Reshaping a nanobody against SdhE

The target is the FAD assembly factor SdhE from Alphaproteobacteria, possibly one domain of it: MTVIPDSPDVVLRPKQKAVLFRAMRRTMSEVERIMQRFIAQELVHMDDVACDRFSELLNQSDADLWDWLTGIKTPPVSVNREDLHRLERYRRE

The starting design is a nanobody (VHH) of 113 residues: DVQLVESGGGLVQPGGSLRLSCAASESSFSGKLVAWYRQGPGEQRELVAVILSLGAKYYADSVKGRFTISRDNAKNMVYLLMSNLRPEDTAVYYCNRDNADPWGQGTQVTVSS

Folding the sequences together gives this model.
Amino acid sequence: MTVIPDSPDVVLRPKQKAVLFRAMRRTMSEVERIMQRFIAQELVHMDDVACDRFSELLNQSDADLWDWLTGIKTPPVSVNREDLHRLERYRRE
Amino acid sequence: DVQLVESGGGLVQPGGSLRLSCAASESSFSGKLVAWYRQGPGEQRELVAVILSLGAKYYADSVKGRFTISRDNAKNMVYLLMSNLRPEDTAVYYCNRDNADPWGQGTQVTVSS
Repeated sequence: MTVIPDSPDVVLRPKQKAVLFRAMRRTMSEVERIMQRFIAQELVHMDDVACDRFSELLNQSDADLWDWLTGIKTPPVSVNREDLHRLERYRRE
Repeated sequence: DVQLVESGGGLVQPGGSLRLSCAASESSFSGKLVAWYRQGPGEQRELVAVILSLGAKYYADSVKGRFTISRDNAKNMVYLLMSNLRPEDTAVYYCNRDNADPWGQGTQVTVSS
């Protein structure tokens, strides 16, 4: 008999909690949905460097993020393109 | 339409316990985060707990140590076990997995001294 326990209590590190909290507090529902889907899959694998880098995207306005994710505007060079691309993958689910 | 159904609320004395359940009518919680929110009388809806698809958990400071969120992907269920309940926990509790889905009816929790 195999008992599959509930997932162990995985404690998010402080930087992961900060990312979660900010990702959950968006003003546009379209952006919030994308963020929640990204967080559901990716957050547990993010080290502190990745959390800090992603936090730069979280500092951007939802209007700007949406325009970049939909291709309406080209993101400025200061925006991490790899992180934006990873986020865009969750737009169409 | 995806409908989330909250259940398990009720009237309980301070110090008591309840287990809330969250079920989705048409789709799976697999691969998605699920969050519990609550809204007290005259208050804004506030985040209470989150469980990520791989089991990582977050709790609001006001409930940490007293509430436990869990998920059973095989049964397509998410639970909120509430212990050591206090009058300030009185609220309608809602679950949500995707921000685009309509909020459900919620389940009332009343902690009466």

Numbering runs sequentially along each chain and follows no antibody scheme. Every structure here is a computed model, and designs are judged by predicted interface scores, with no affinity measured.

The site is a helical surface of the target together with a loop holding Asp9, Val10 and Leu12. The helices offer hydrophobic side chains such as Leu20, Met24, Ile39, Leu43 and Val44, alongside the polar Lys17, Arg33, Gln36, Arg37 and Gln41. At the start, the nanobody's CDR2 reaches both the loop and the helices, its CDR1 lies against target Met24, Gln36 and Ile39, and its CDR3 sits by target Arg33 and Arg37.

Each trial makes one or two swaps in the nanobody and is compared with the parent sequence, meaning the best design up to that point.

Problem: What does Gly55Asn, in CDR2, do to the starting design?

Solution: It is predicted to strengthen binding. Gly55 only grazes target Val10, whereas Asn55 lightly touches Asp6, Ser7, Asp9 and Val10 of the target. Next door, the binder's Leu54 now rests on that same Val10. Elsewhere, binder Lys32 is no longer close to the like charge of target Arg37, though binder Asp98 loses its salt bridge to that arginine. A neutral amide plausibly suits this polar, acidic stretch, but the contacts are too light to establish a cause. Asn55 joins the parent sequence.

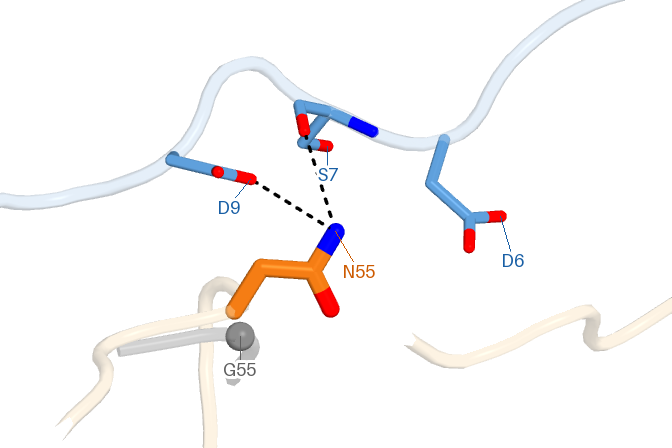
Gly55Asn near target Asp6, Ser7 and Asp9, with the old residue in gray, the new one in orange and the target's residues in blue. Only one of the repeated predictions is pictured each time, with dashes for its possible hydrogen bonds; the text goes by what most predictions agree on, which may be fewer bonds.

Problem: How does the CDR2 pair Ser53Trp+Ala56Val fare?

Solution: The result is a large predicted loss. In the parent, Ser53 hydrogen-bonds to the backbone of target Ala40, and Ala56 sits against target Leu12. The variant has no reliably modelled placement, so its contacts cannot be read. Both swaps add bulk and either might crowd the interface, but neither can be blamed alone. The pair is dropped.

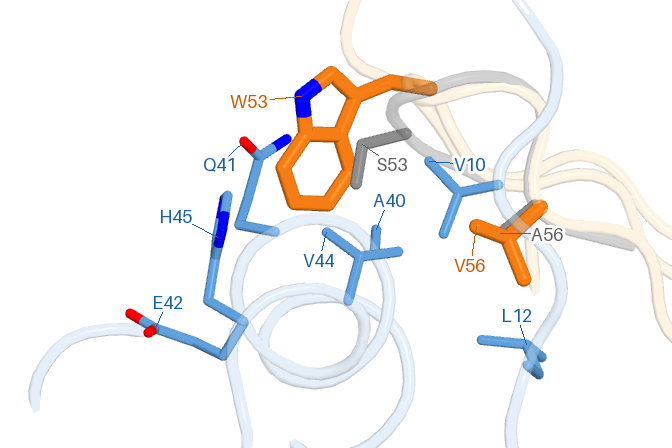
Ser53Trp+Ala56Val laid onto the parent's pose, with target Val10, Leu12, Ala40, Gln41, Glu42, Val44 and His45.

Problem: What happens with Ser53Thr, which adds one methyl group?

Solution: The score is essentially unchanged. The hydrogen bond from Ser53 to the backbone of target Ala40 gives way to glancing contacts with Ala40 and Val44, while binder Leu52 picks up target Leu20. Either the hydrogen bond is worth little or the new contacts offset it. The parent keeps Ser53.

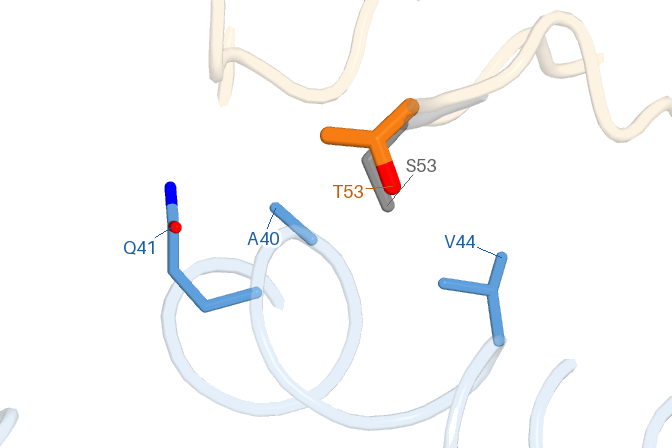
Ser53Thr beside target Ala40, Gln41 and Val44.

Problem: What comes of putting a charge into CDR2 with Ala56Glu?

Solution: The variant is far inferior by the score. Alanine's methyl group lies against target Leu12, and with glutamate the model finds no dependable arrangement of the complex. A long, charged side chain probably fits poorly into a close, hydrophobic spot, where its carboxylate would have to give up water. Ala56 stays.

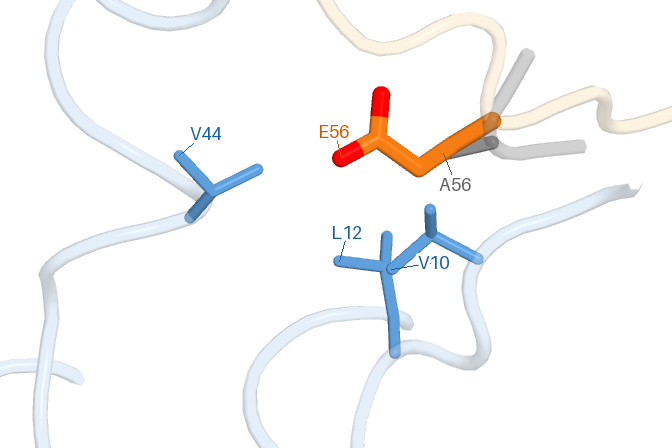
Ala56Glu with target Val10, Leu12 and Val44.

Problem: Where does Asn55Asp+Tyr58Val, both in CDR2, leave the design?

Solution: Together they are predicted to weaken binding. Asp55 keeps only a faint touch on target Val10, losing those that asparagine makes with Asp6, Ser7 and Asp9, and binder Leu54 comes off Val10. Tyr58 lies on target Lys17, Leu20 and Phe21; the shorter valine keeps the last two and trades Lys17 for Leu12. Repulsion from the target's aspartates and reduced reach at position 58 are both reasonable suspects, and this trial cannot separate them. Neither swap is kept.

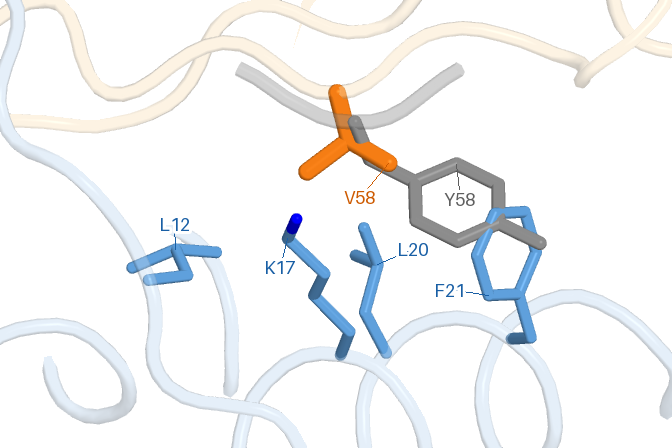
The Tyr58Val swap among target Leu12, Lys17, Leu20 and Phe21.

Problem: How does Ser53Ile, a change from polar to hydrophobic, compare with the parent?

Solution: It brings a predicted gain. Position 53 gives up its hydrogen bond to the backbone of target Ala40 and instead leans on target Val44. Its neighbours adjust: binder Leu52 moves from target Leu43 to Val44, and binder Leu54 leaves Val44. Covering this valine with an aliphatic side chain seems to be worth more than the hydrogen bond, and threonine may have been too small to do it. The parent sequence now carries Ile53 and Asn55.

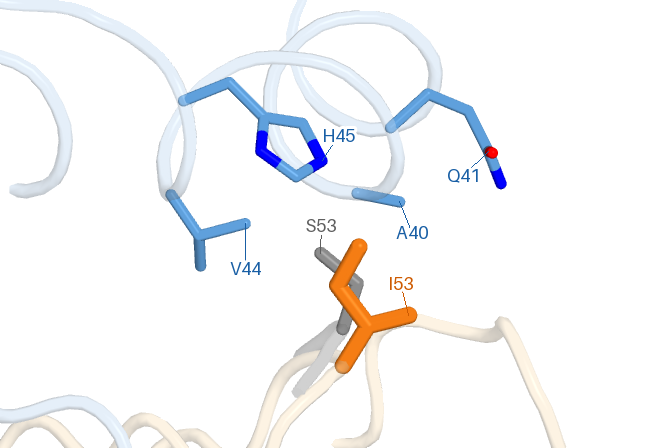
Ser53Ile next to target Ala40, Gln41, Val44 and His45.

Problem: What is the effect of shortening a polar side chain with Asn55Ser?

Solution: Predicted binding weakens sharply. In the current parent, Asn55 presses against target Asp9 and hydrogen-bonds to it, while the serine variant cannot be placed with confidence. Serine may be too short to make that bond. This is an incomplete explanation, since the starting design docks with glycine here. Glycine and asparagine both tolerate unusual backbone angles, so the shape of the turn may matter too. Asn55 is retained.

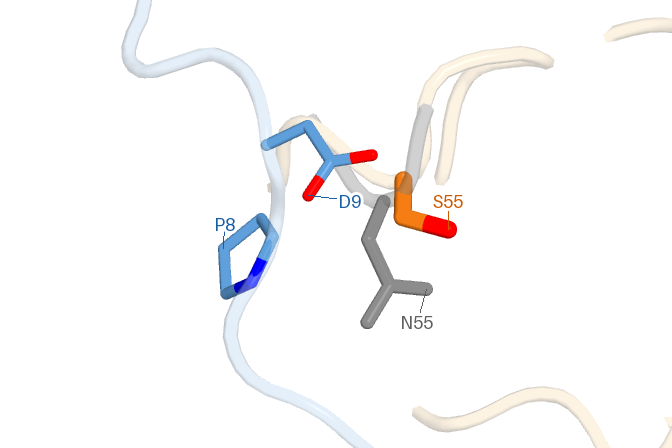
Asn55Ser near target Pro8 and Asp9.

Problem: What does Leu52Ile, an exchange of isomers in CDR2, do to this parent?

Solution: By the score, it is greatly inferior. Leu52 nestles among target Leu12, Ile39 and Val44, and the isoleucine variant yields no trustworthy pose. Isoleucine is just as large and about as hydrophobic, but branches closer to the backbone. That shape may sit badly in this particular parent, although the contacts do not show why. The swap is set aside.

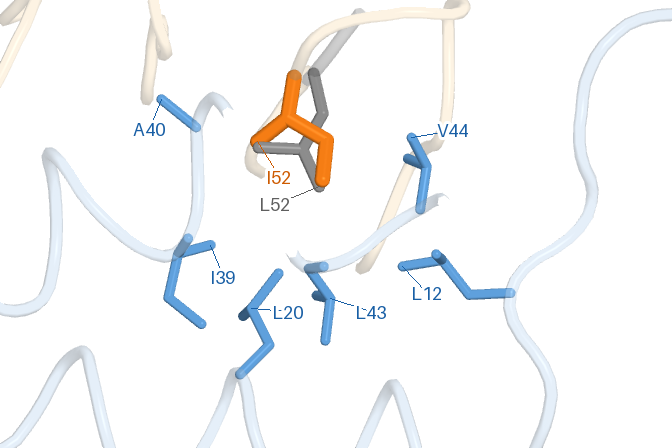
Leu52Ile laid onto the parent's pose, with target Leu12, Leu20, Ile39, Ala40, Leu43 and Val44.

Problem: How does an aromatic ring fare in Asn55Phe?

Solution: This is a large predicted loss. Asparagine's hydrogen bond and close fit with target Asp9 give way to a complex whose arrangement is uncertain. A phenyl ring has no polar group to offer an aspartate, and it may also disturb the turn. Since both a smaller and a larger replacement fail, the preference for asparagine looks specific, and it stays.

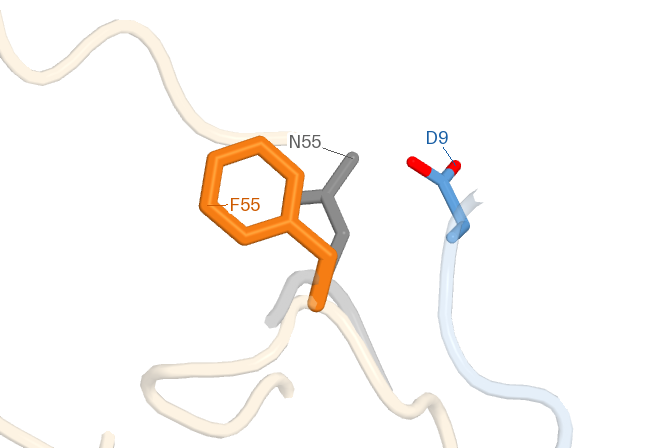
Asn55Phe laid onto the parent's pose, beside target Asp9.

Problem: What follows when Tyr58Leu takes a ring out of CDR2?

Solution: The variant comes out about level with the parent. Leucine meets the same target residues as tyrosine: Lys17, Leu20 and Phe21. This suggests that the position supplies hydrophobic cover, with no strict need for a ring or a hydroxyl. With no gain predicted, Tyr58 remains.

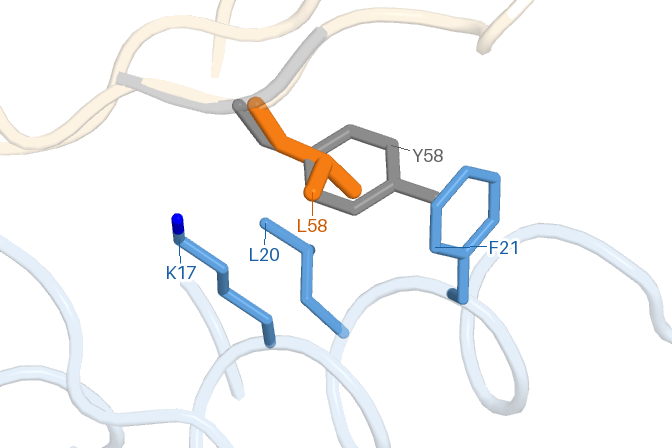
Tyr58Leu with target Lys17, Leu20 and Phe21.

Problem: Does moving the branch point with Ile53Leu make a difference?

Solution: No real change is predicted. Isoleucine rests on target Val44, and leucine spreads across Ala40, Gln41 and Val44. Binder Lys57 also forms a salt bridge with target Asp9, while binder Leu52 loses Val44. Either aliphatic side chain appears to serve, and touching more residues does not by itself raise the score. Ile53 is kept.

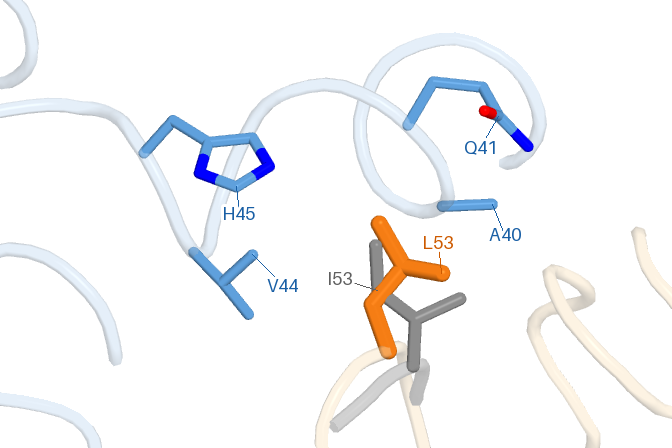
Ile53Leu alongside target Ala40, Gln41, Val44 and His45.

Problem: What does Lys57Tyr, in CDR2, do to the design?

Solution: It is predicted to weaken binding. Lys57 only brushes target Asp9 and Leu12 in this parent, whereas tyrosine lies firmly against Asp9. The closer contact comes at the price of a positive charge beside an acidic loop. Lysine bridges to Asp9 in some of the other models, so that attraction may count even without a steady salt bridge. The parent holds on to Lys57.

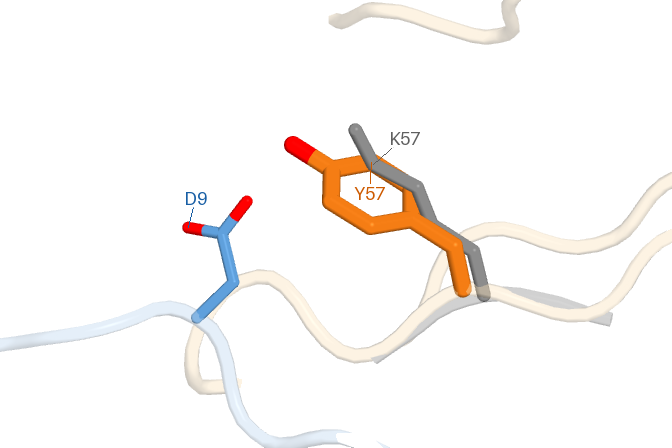
Lys57Tyr beside target Asp9.

Problem: How does the small, polar replacement Leu54Ser turn out in CDR2?

Solution: A steep predicted loss follows. Leu54 both rests on target Val10 and shares a backbone-to-backbone hydrogen bond with it. With serine, no convincing complex emerges. Serine has the same backbone groups, so the likelier cause is the missing hydrophobic side chain, which may hold the two loops together for that bond to form. Leu54 stays.

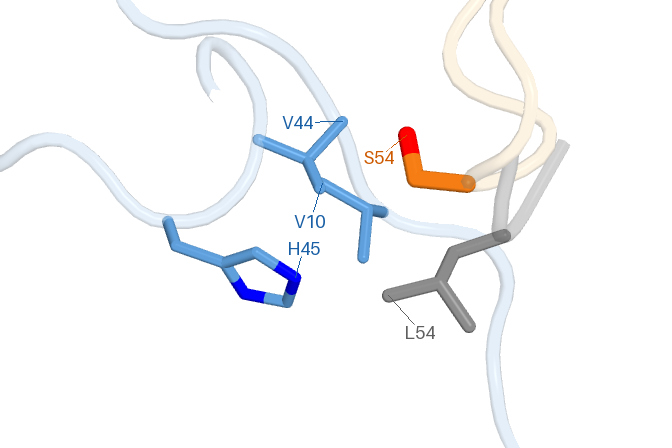
Leu54Ser laid onto the parent's pose, with target Val10, Val44 and His45.

Problem: What is the outcome of Leu33Phe+Leu52Pro, spanning CDR1 and CDR2?

Solution: The pair is far inferior by the score. Leu33 covers target Met24, Gln36, Ile39 and Ala40, and Leu52 touches target Leu12, Ile39 and Val44. The variant's position on the target is unresolved. Phenylalanine could overfill the first site, and proline could distort the backbone at the second, but their effects cannot be told apart. Both are discarded.

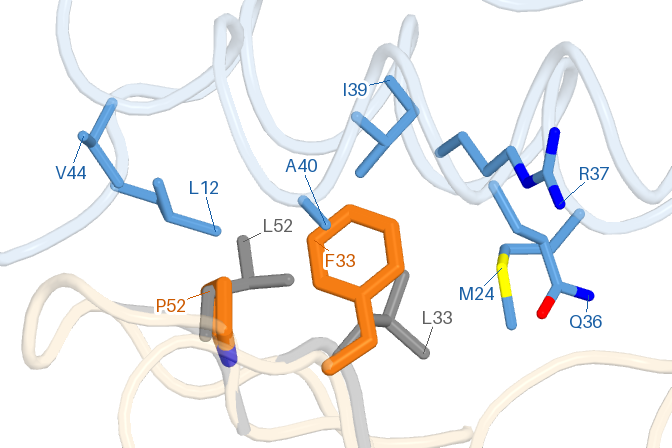
Leu33Phe+Leu52Pro laid onto the parent's pose, with target Leu12, Met24, Gln36, Arg37, Ile39, Ala40 and Val44.

Problem: What do the CDR3 swaps Asn99Gly+Asp101Thr do?

Solution: This variant is superior by the score. Asn99 has only a passing contact with target Arg33, while Gly99 uses its backbone to hydrogen-bond to target Gln36. Asp101 has no lasting contact with the target, and Thr101 just reaches Arg33. Glycine's flexibility may let the backbone approach the helix, but the credit belongs to the pair, since neither swap is tested alone. Both enter the parent sequence.

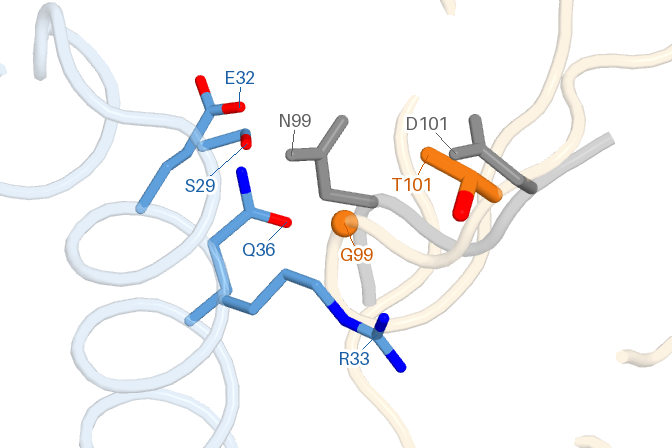
Asn99Gly+Asp101Thr near target Ser29, Glu32, Arg33 and Gln36.

Problem: How does Leu52Tyr fare in the updated parent?

Solution: It is predicted to weaken binding greatly. Leu52 now leans only on target Ile39, and the tyrosine variant has no well-defined pose. A broad ring with a polar tip is probably hard to house in this aliphatic part of the interface. The swap is not adopted.

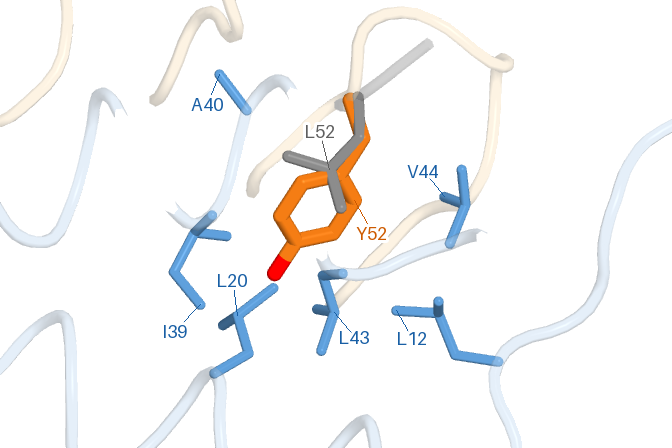
Leu52Tyr laid onto the parent's pose, with target Leu12, Leu20, Ile39, Ala40, Leu43 and Val44.

Problem: What does Leu52Ile do when the parent carries Gly99 and Thr101?

Solution: Here it gives a predicted gain. Where leucine meets only target Ile39, isoleucine fits against Ile39, Ala40, Leu43 and Val44. Binder Ile53 also gains target Gln41, although the nanobody's Tyr37 loses a hydrogen bond to target Gln36. Fuller hydrophobic packing likely outweighs that bond. The same swap was a large predicted loss earlier, and the two parents differ only in CDR3. Those changes may shift how the nanobody sits, or the earlier failure may reflect uncertainty in the modelling. Ile52 is carried forward.

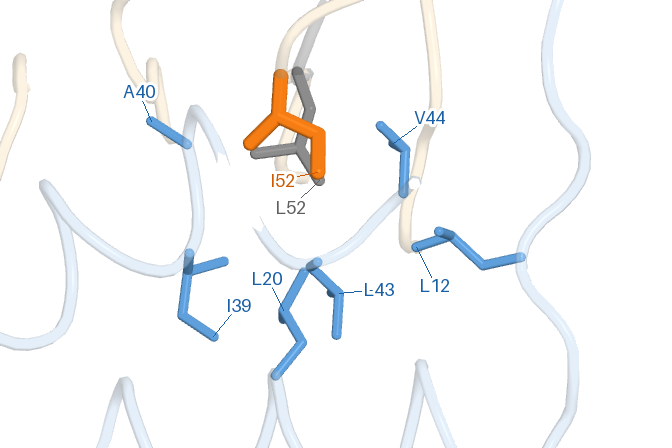
Leu52Ile among target Leu12, Leu20, Ile39, Ala40, Leu43 and Val44.

The best design overall is Leu52Ile+Ser53Ile+Gly55Asn+Asn99Gly+Asp101Thr. It is far superior to the start by the score, and its interface is modelled with confidence.

Its sequence is: DVQLVESGGGLVQPGGSLRLSCAASESSFSGKLVAWYRQGPGEQRELVAVIIILNAKYYADSVKGRFTISRDNAKNMVYLLMSNLRPEDTAVYYCNRDGATPWGQGTQVTVSS

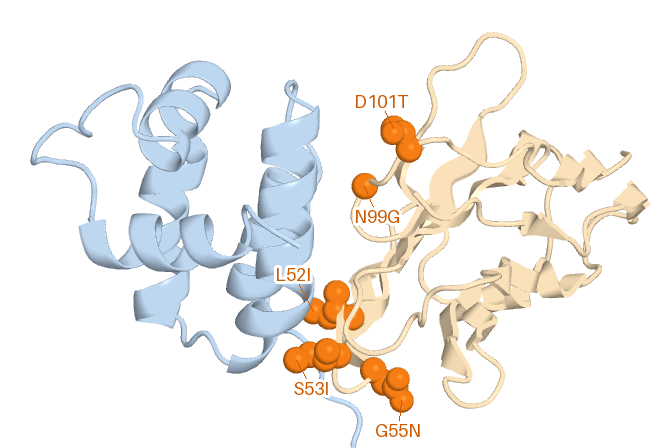
The whole final complex, with the target in pale blue, the binder in pale orange and the side chains that differ from the start as orange spheres.

The predictions favor a binder whose CDR2 grips both the helices and the loop of SdhE. On the helices, they favor medium-sized aliphatic side chains: isoleucine at binder position 52, given the revised CDR3, against target Ile39, Ala40, Leu43 and Val44, and isoleucine or leucine at 53 over Val44. Tyrosine or leucine at 58 covers target Lys17, Leu20 and Phe21. The binder's Leu33, Leu47 and Val50 extend the hydrophobic face over target Met24 and Leu20, though none is tested alone.

Along the target's loop, the models favor binder Leu54 on Val10, Asn55 hydrogen-bonded to Asp9, a small Ala56 against Val10 and Leu12, and a positive Lys57 nearby. Backbone hydrogen bonds from binder Gly31 to target Gln41 and from binder Gly99 to target Gln36 add to the interface, with Gly99 favored in combination with Thr101.

The predictions argue against tyrosine at binder position 52 or 57, serine at 54, serine or phenylalanine at 55, and glutamate at 56. Phe33, Pro52, Trp53, Asp55, Val56 and Val58 are suspect only as members of losing pairs. Position 52 calls for particular care, because its predicted preference changes with the rest of the sequence.